# Mutations in a nanobody designed against an HMA domain-containing protein

The target was an HMA domain-containing protein from Alphaproteobacteria: METSTIRIAIRGLNEPWDASRIPAVLEEIGDALREEADISARLTADSMTIAIDVATDRLPDAATLLRDLGLI

The starting binder was a nanobody (VHH): EVKLVESGGGLVQPGGSLRLSCAASGFTNPVVLPGWYRQTPGKQRDLVADINLIGQVNYGDSVKGRFTISRDNTKNTVYLQMNSLKPEDTAVYYCARKEYRRRELLFYWGQGTQVTVSS

Folding the sequences together gives this model.
Amino acid sequence: METSTIRIAIRGLNEPWDASRIPAVLEEIGDALREEADISARLTADSMTIAIDVATDRLPDAATLLRDLGLI
Amino acid sequence: EVKLVESGGGLVQPGGSLRLSCAASGFTNPVVLPGWYRQTPGKQRDLVADINLIGQVNYGDSVKGRFTISRDNTKNTVYLQMNSLKPEDTAVYYCARKEYRRRELLFYWGQGTQVTVSS
């Protein structure tokens, strides 16, 4: 299965990025992908980037949902 | 039942400040993109600001540097701090929120609050 990565730079925040919230944020994005687009994704993050791995043939649908959420 | 309630509008002199609030209730989905829009008579509603679930913000070009959006997730409330107000900021300001329902993206709007900037 070929996979692709969507990377979201963590920029444009009103407040400093709180690393303690990373697990909850990743869970919310993953839940939205699964529930609203039926996409399984592997999500990881550090203080600068969120990385979202999806099957390559699901990339257009994943990108559409992430754009609707204002993440890309 | 989904509700968005705006407050904080009013009459203010040029150069003044106002703080708008938008309280949301009845939303059950965890992913939401709240924002503020404004409309003057005869024009479309224009984006003023929105804020996503990680805290990234977007502003309309005419308000950058003067307006600040923020949110309080514990109160399910979104704020718009408006500084250095100008007469051209006079408009009805609407709170808006996106939510998926049955895999369809829906916009929810408040009733609007009037902001008038005049000497």

Residues were numbered sequentially along each chain, without an antibody numbering scheme. Every structure and every effect on binding was computed, and none was measured.

The site combined a helical face of the target with neighbouring strands and loops. In the starting model, binder CDR2 placed Leu53 and Ile54 against a hydrophobic patch (target Trp17, Val25, Ile29, Ile50 and Leu71), while binder Asn52, Gln56 and Val57 hydrogen-bonded to the target backbone. CDR1 covered target Ala32 and Leu69, and CDR3 lay against the acidic target residues Glu36 and Asp68. Each mutant was made from, and compared with, the best design so far, termed the incumbent.

(1) Asn52→Leu replaced a CDR2 residue that hydrogen-bonded to the backbone of target Gly70 and rested against target Leu71. The mutant was expected to be a much weaker binder and had no reliable bound model. Leucine is similar in size to asparagine but lacks its amide, suggesting that the hydrogen bond mattered.

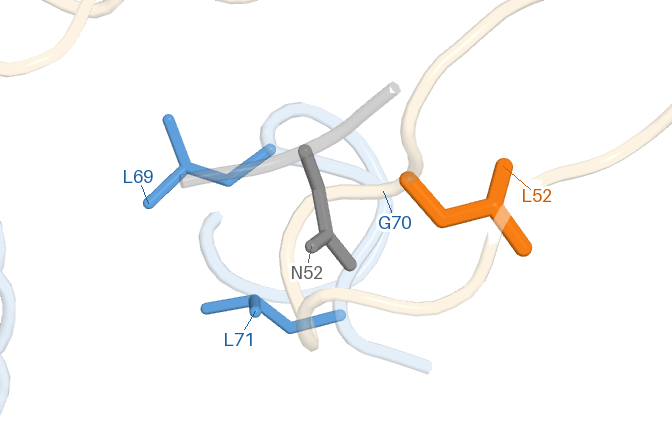
Asn52→Leu overlaid on the incumbent's pose, with the old side chain in gray, the new one in orange, and target Leu69, Gly70 and Leu71 in blue. These views use one predicted model apiece and draw its polar contacts as dashes; a bond that most other predictions lack is treated as absent in the text.

(2) Ile54→Glu altered the CDR2 side chain nestled among target Trp17, Val25, Ile50 and Leu71. A much weaker binder was expected, and its placement on the target was uncertain. The likely cause was the cost of stripping water from a carboxylate in hydrophobic surroundings.

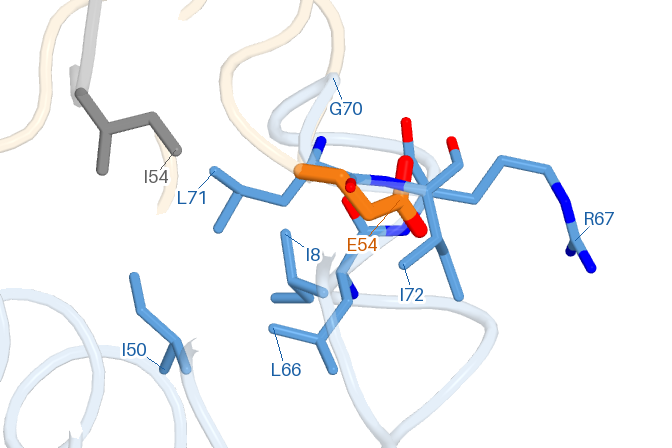
Ile54→Glu overlaid on the incumbent's pose, near target Ile8, Ile50 and Leu71.

(3) Val31→Lys changed a CDR1 residue that touched target Ala32 and Leu69. This mutant was expected to be a comparable binder, and the incumbent was retained. The lysine kept target Ala32, traded Leu69 for Glu36 and formed a salt bridge with target Glu35. The charge pairing may have just offset the lost hydrophobic contact.

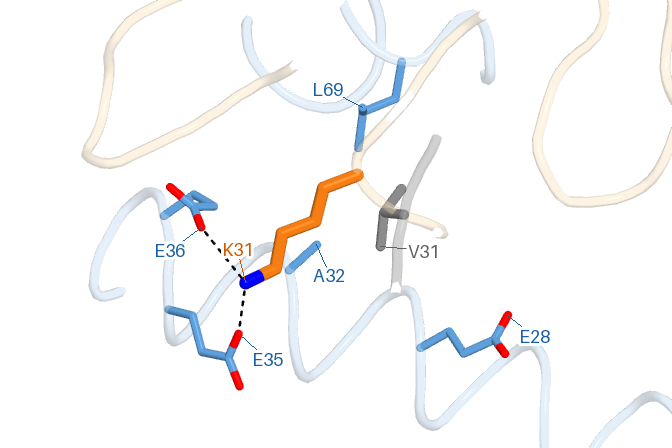
Val31→Lys with target Ala32, Glu35, Glu36 and Leu69.

(4) Ile54→Leu, at the hydrophobic patch, was combined with Arg103→Lys in CDR3, where arginine lay against target Glu36. The pair was expected to give a weaker binder, for which no dependable complex emerged. Both mutations preserved chemical class, so shape or reach probably mattered, although their effects could not be separated.

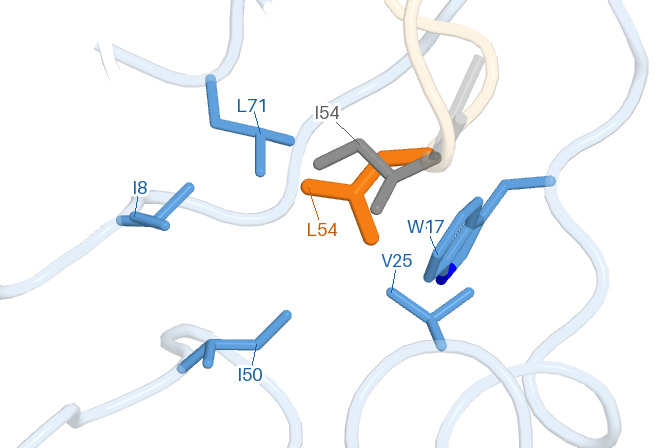
Ile54→Leu with target Trp17, Val25, Ile50 and Leu71.

(5) Asn52→Thr put a different polar group at the position bonded to the backbone of target Gly70. The result was expected to be a much weaker binder and could not be placed with confidence. Taken with mutant 1, this suggested a need for the length and geometry of asparagine as well as its polarity.

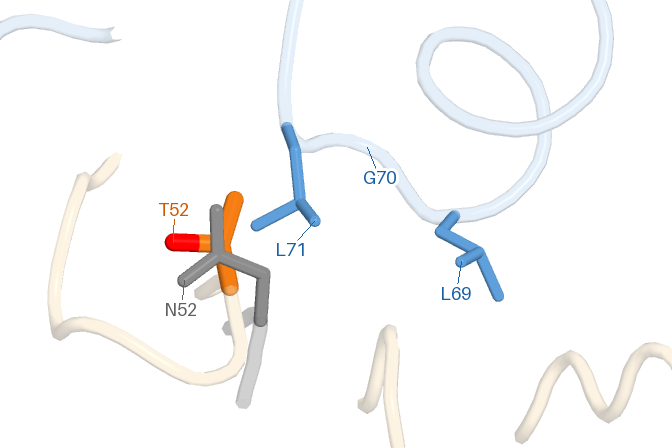
Asn52→Thr with target Leu69, Gly70 and Leu71.

(6) Val32→Ser changed a CDR1 residue with no persistent target contact. The mutant was expected to be a much stronger binder and became the incumbent. The serine only grazed target Leu69, but binder Pro30 now met target Glu28, and binder Arg103 hydrogen-bonded to the backbone of target Glu35. The benefit was probably indirect, with a smaller side chain letting the loops settle against the helix.

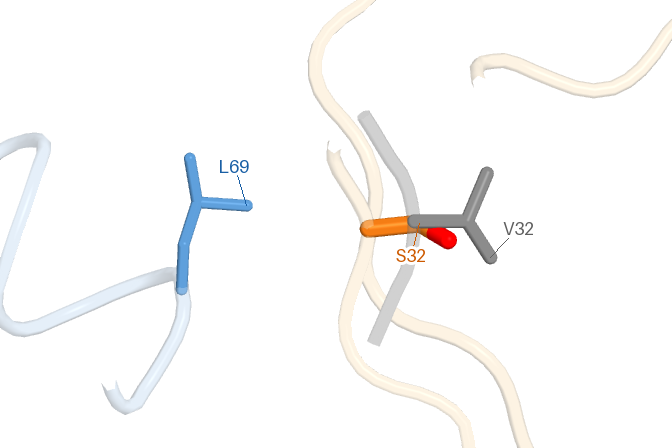
Val32→Ser with target Leu69.

(7) Pro30→Gly removed the CDR1 ring that leaned on target Glu28. A much weaker binder was expected, with no well-defined position on the target. Proline restricts the backbone whereas glycine frees it, so the loop may have lost its shape along with the contact.

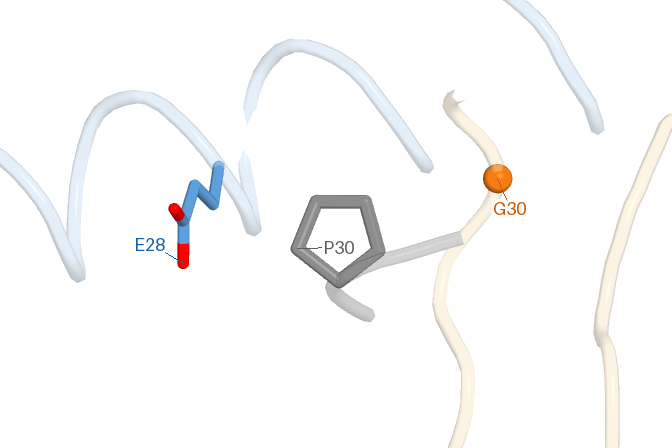
Pro30→Gly overlaid on the incumbent's pose, beside target Glu28.

(8) Glu99→Thr neutralized a CDR3 residue that made no lasting contact with the target. This was expected to yield a weaker binder. Threonine also stayed clear of the target. Binder Arg103 gained a backbone hydrogen bond with target Glu36, but binder Pro30 left target Glu28, and binder Lys98 and Tyr100 lost their hydrogen bonds to target Asp68. A shift in the loops may have cost more than it returned.

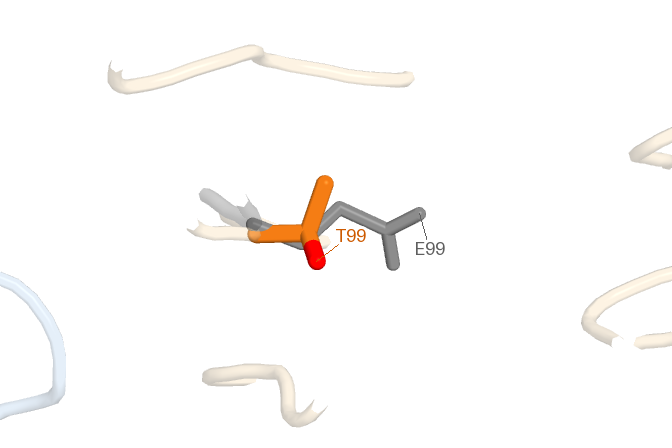
Glu99→Thr, with no target residue near enough to be drawn.

(9) Ile51→Gln replaced a CDR2 residue that only brushed target Asn14. The mutant was expected to be a much weaker binder, and its docking was unresolved. So marginal a contact did not explain the loss; the isoleucine may instead have supported CDR2 from within the nanobody.

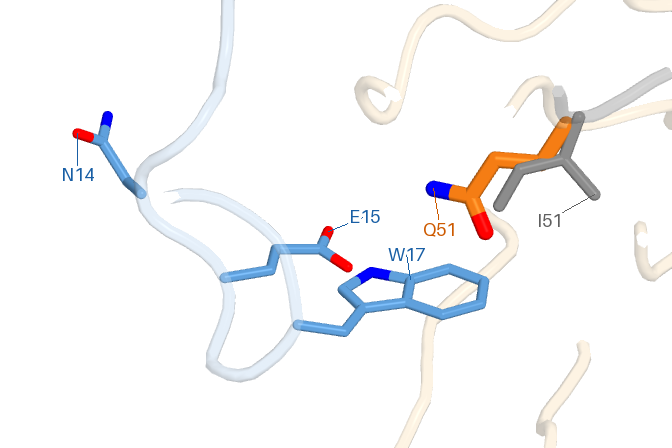
Ile51→Gln with target Asn14, Glu15 and Trp17.

(10) Leu53→Val shortened a CDR2 side chain in contact with target Val25, Glu28 and Ile29. Expected to be a stronger binder, this mutant became the incumbent, carrying Ser32 with it. Valine sat against target Ile29 and Leu71, while binder Arg103 lost its bond to the backbone of target Glu35. The compact side chain plausibly fitted the hydrophobic patch better.

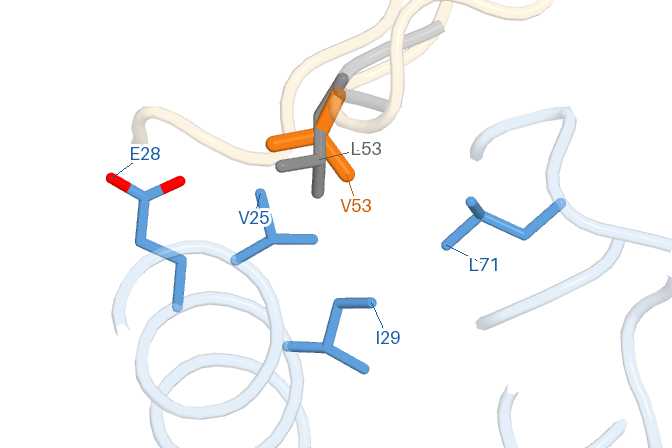
Leu53→Val with target Val25, Glu28, Ile29 and Leu71.

(11) Leu33→Phe was paired with Arg103→His. Binder Leu33, in CDR1, had covered target Leu69 and Gly70. Binder Arg103 had hydrogen-bonded to the backbone of target Glu36 and Ala37 and formed a salt bridge with target Asp61, close to the like charge of target Arg58. A much weaker binder was expected, and no reliable complex was obtained. Crowding by phenylalanine, loss of the salt bridge, or both could have been responsible.

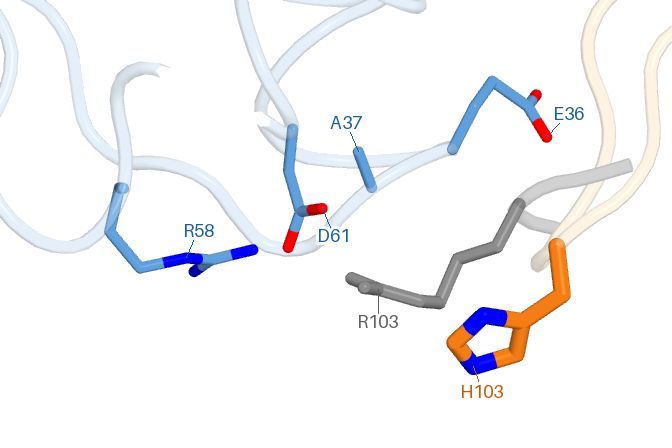
Arg103→His overlaid on the incumbent's pose, near target Glu36, Ala37, Arg58 and Asp61.

(12) Asn52→Phe and Arg103→Thr replaced the amide bonded to target Gly70 and the charge paired with target Asp61. The double mutant was expected to be a much weaker binder and lacked a credible bound arrangement. This agreed with the earlier losses of binder Asn52, though the CDR3 mutation may have contributed.

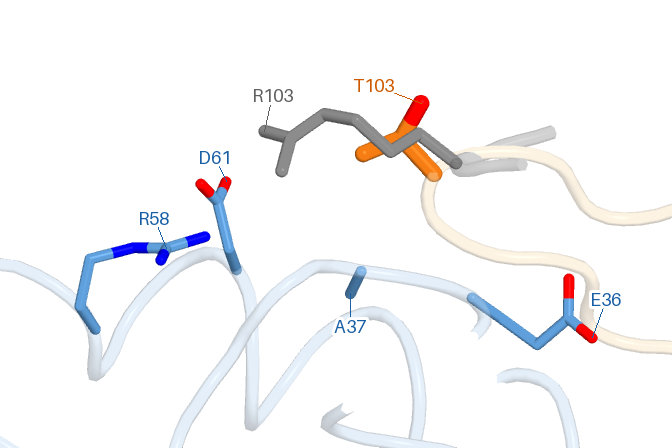
Arg103→Thr overlaid on the incumbent's pose, near target Glu36, Ala37, Arg58 and Asp61.

(13) Ile54→Leu was made alone, at a residue then touching target Trp17, Ile50 and Leu71. The expectation was a weaker binder. Leucine kept those partners and added target Val25, so the contacts did not account for the result. The β-branched shape of isoleucine may have better suited the patch or the loop.

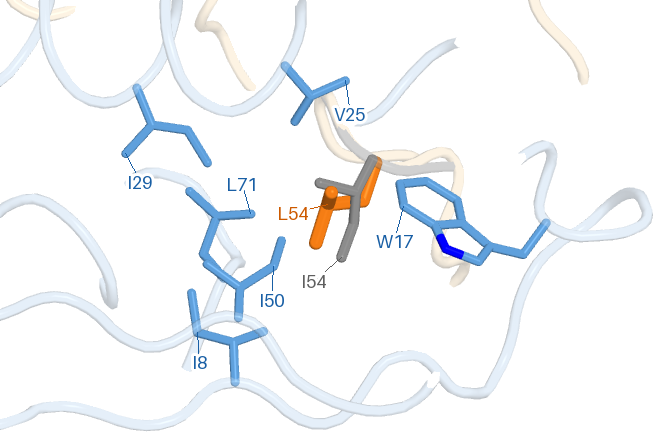
Ile54→Leu with target Trp17, Val25, Ile29, Ile50 and Leu71.

(14) Val31→Glu introduced an acid where valine met target Glu28, Ala32 and Leu69. The mutant was expected to be a much weaker binder, with an uncertain binding mode. Because lysine had been tolerated here in the starting design, repulsion from the glutamate-rich target helix was a likelier cause than size.

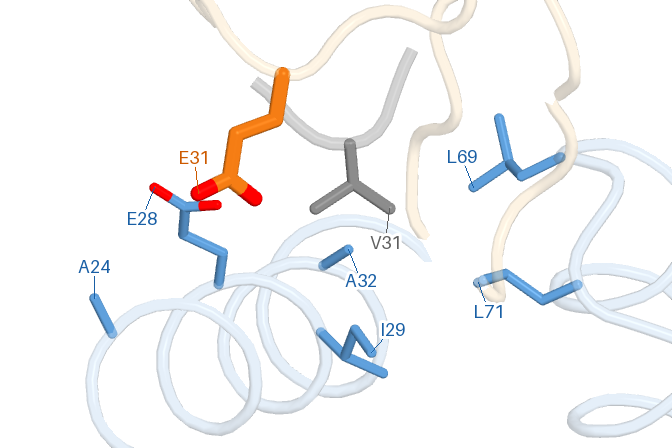
Val31→Glu overlaid on the incumbent's pose, near target Glu28, Ala32 and Leu69.

(15) Pro30→His exchanged the residue resting on target Glu28 for a polar aromatic one. It was expected to produce a weaker binder. Histidine hydrogen-bonded to target Glu36, but binder Lys98 lost its bond to the backbone of target Asp68. As with glycine, the loop probably missed the constraint of proline.

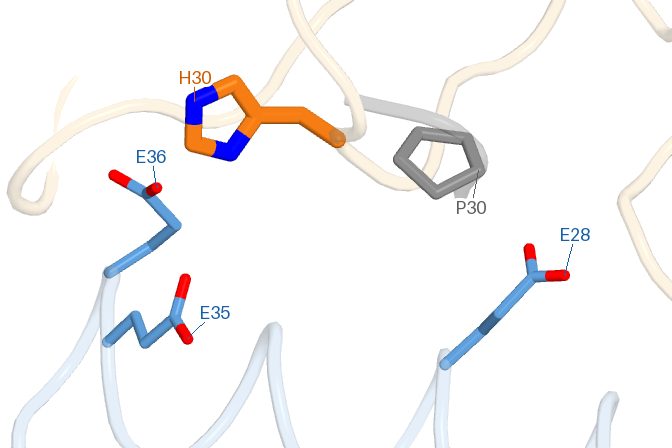
Pro30→His with target Glu28, Glu35 and Glu36.

(16) Gln56→Glu accompanied Arg103→Val. The glutamine had hydrogen-bonded to the backbone of target Ala9 and Arg11 and lain against target Leu13, while the arginine had paired with target Asp61. A much weaker binder was expected, and it could not be positioned reliably. Glutamate cannot donate hydrogen bonds as an amide does, and both mutations made the binder more negative against an acidic target, so either could have been harmful.

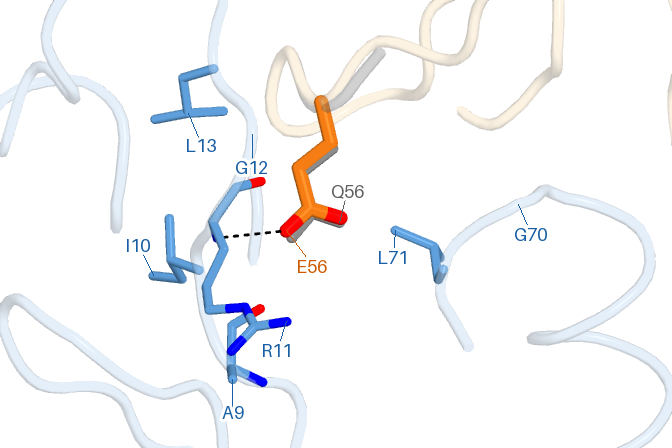
Gln56→Glu with target Ala9, Arg11 and Leu13.

(17) Leu33→Val and Pro34→Ser changed adjacent CDR1 residues, the first touching target Leu69 and Gly70 and the second lacking a stable contact. The mutant was expected to bind about as well as the incumbent and was not carried forward. Valine reached only target Leu69, serine found no partner, and binder Asn52 lost contact with target Leu71. These contacts appeared dispensable, unless the mutations compensated for each other.

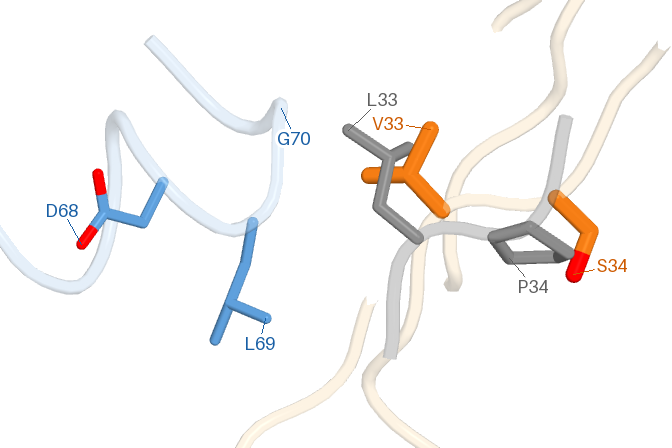
Leu33→Val and Pro34→Ser with target Asp68, Leu69 and Gly70.

(18) Val57→Ala was combined with Arg103→Lys. The valine had shared a backbone hydrogen bond with target Gly12 and touched target Asn14; the arginine had engaged target Glu36, Ala37 and Asp61. Together the mutations were expected to give a weaker binder. Alanine scarcely reached target Gly12. Lysine kept the backbone bond to target Glu36 and stayed near target Arg58, but lost target Ala37 and Asp61. Losses at either position could have explained the decline.

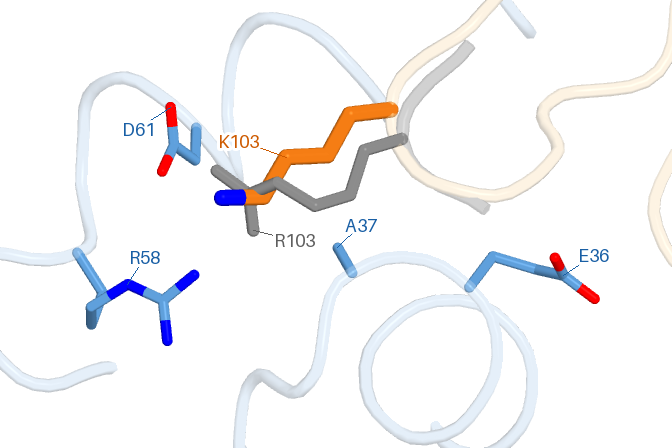
Arg103→Lys with target Glu36, Ala37, Arg58 and Asp61.

(19) Pro34→Asp was joined with Glu99→Thr. The proline had no consistent target contact, and the glutamate only skimmed target Leu69. The mutant was expected to be a stronger binder and became the incumbent. Neither new side chain added a contact, but binder Lys98 settled against target Asp68, and binder Arg102 lost a backbone hydrogen bond to target Glu36. The effect was presumably indirect. Glu99→Thr alone had been unfavorable in an earlier incumbent and Pro34→Asp was never tried alone, so neither could be given the credit.

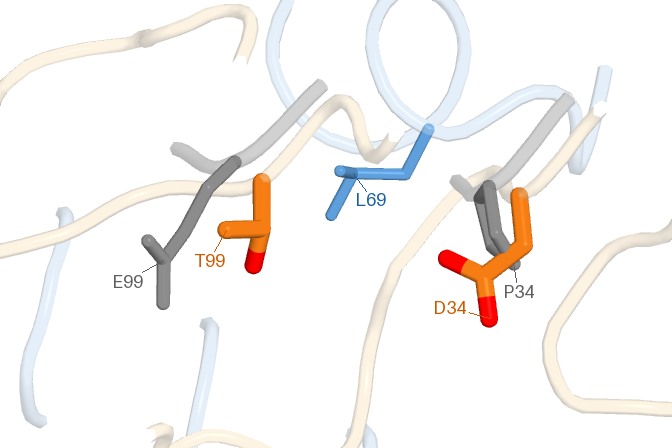
Pro34→Asp and Glu99→Thr with target Leu69.

The best design overall carried Val32→Ser, Pro34→Asp, Leu53→Val and Glu99→Thr. It had a confidently modelled interface and was expected to be a much stronger binder than the starting nanobody.

Its sequence was: EVKLVESGGGLVQPGGSLRLSCAASGFTNPVSLDGWYRQTPGKQRDLVADINVIGQVNYGDSVKGRFTISRDNTKNTVYLQMNSLKPEDTAVYYCARKTYRRRELLFYWGQGTQVTVSS

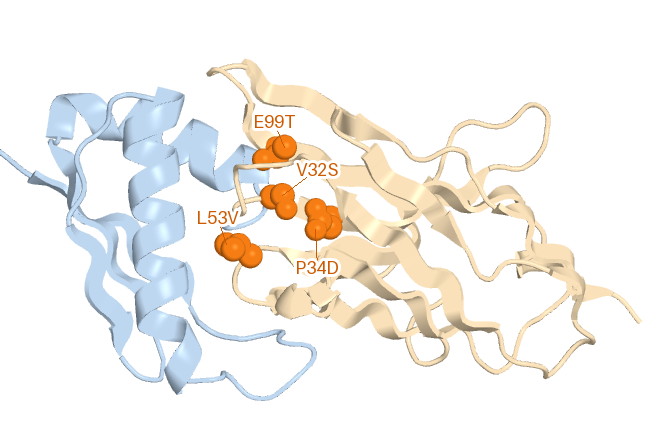
The final complex, with the target in pale blue, the binder in pale orange and the side chains that differ from the start as orange spheres.

The predictions favored a CDR2 that combined backbone recognition with closely fitted hydrophobic side chains. Binder Asn52 bonded to the backbone of target Gly70, while binder Gly55, Gln56 and Val57 bonded along the target backbone between Ala9 and Asn14. The β-branched binder residues Val53 and Ile54 covered the hydrophobic patch, and each was preferred to leucine.

On the helical face, the models favored a rigid Pro30, a small Ser32 and an aliphatic residue at binder position 33, with valine or lysine at position 31. Binder Asp34 and Thr99 were supported only as a pair. In CDR3, binder Lys98, Tyr100 and Leu105 gathered around target Asp68, and binder Arg103 met target Glu36 and, in the final model, formed a salt bridge with target Asp38, although it was never mutated alone. The predictions argued against replacing binder Pro30 or Asn52, putting glutamine in place of binder Ile51, or introducing an acid at binder position 31 or 54.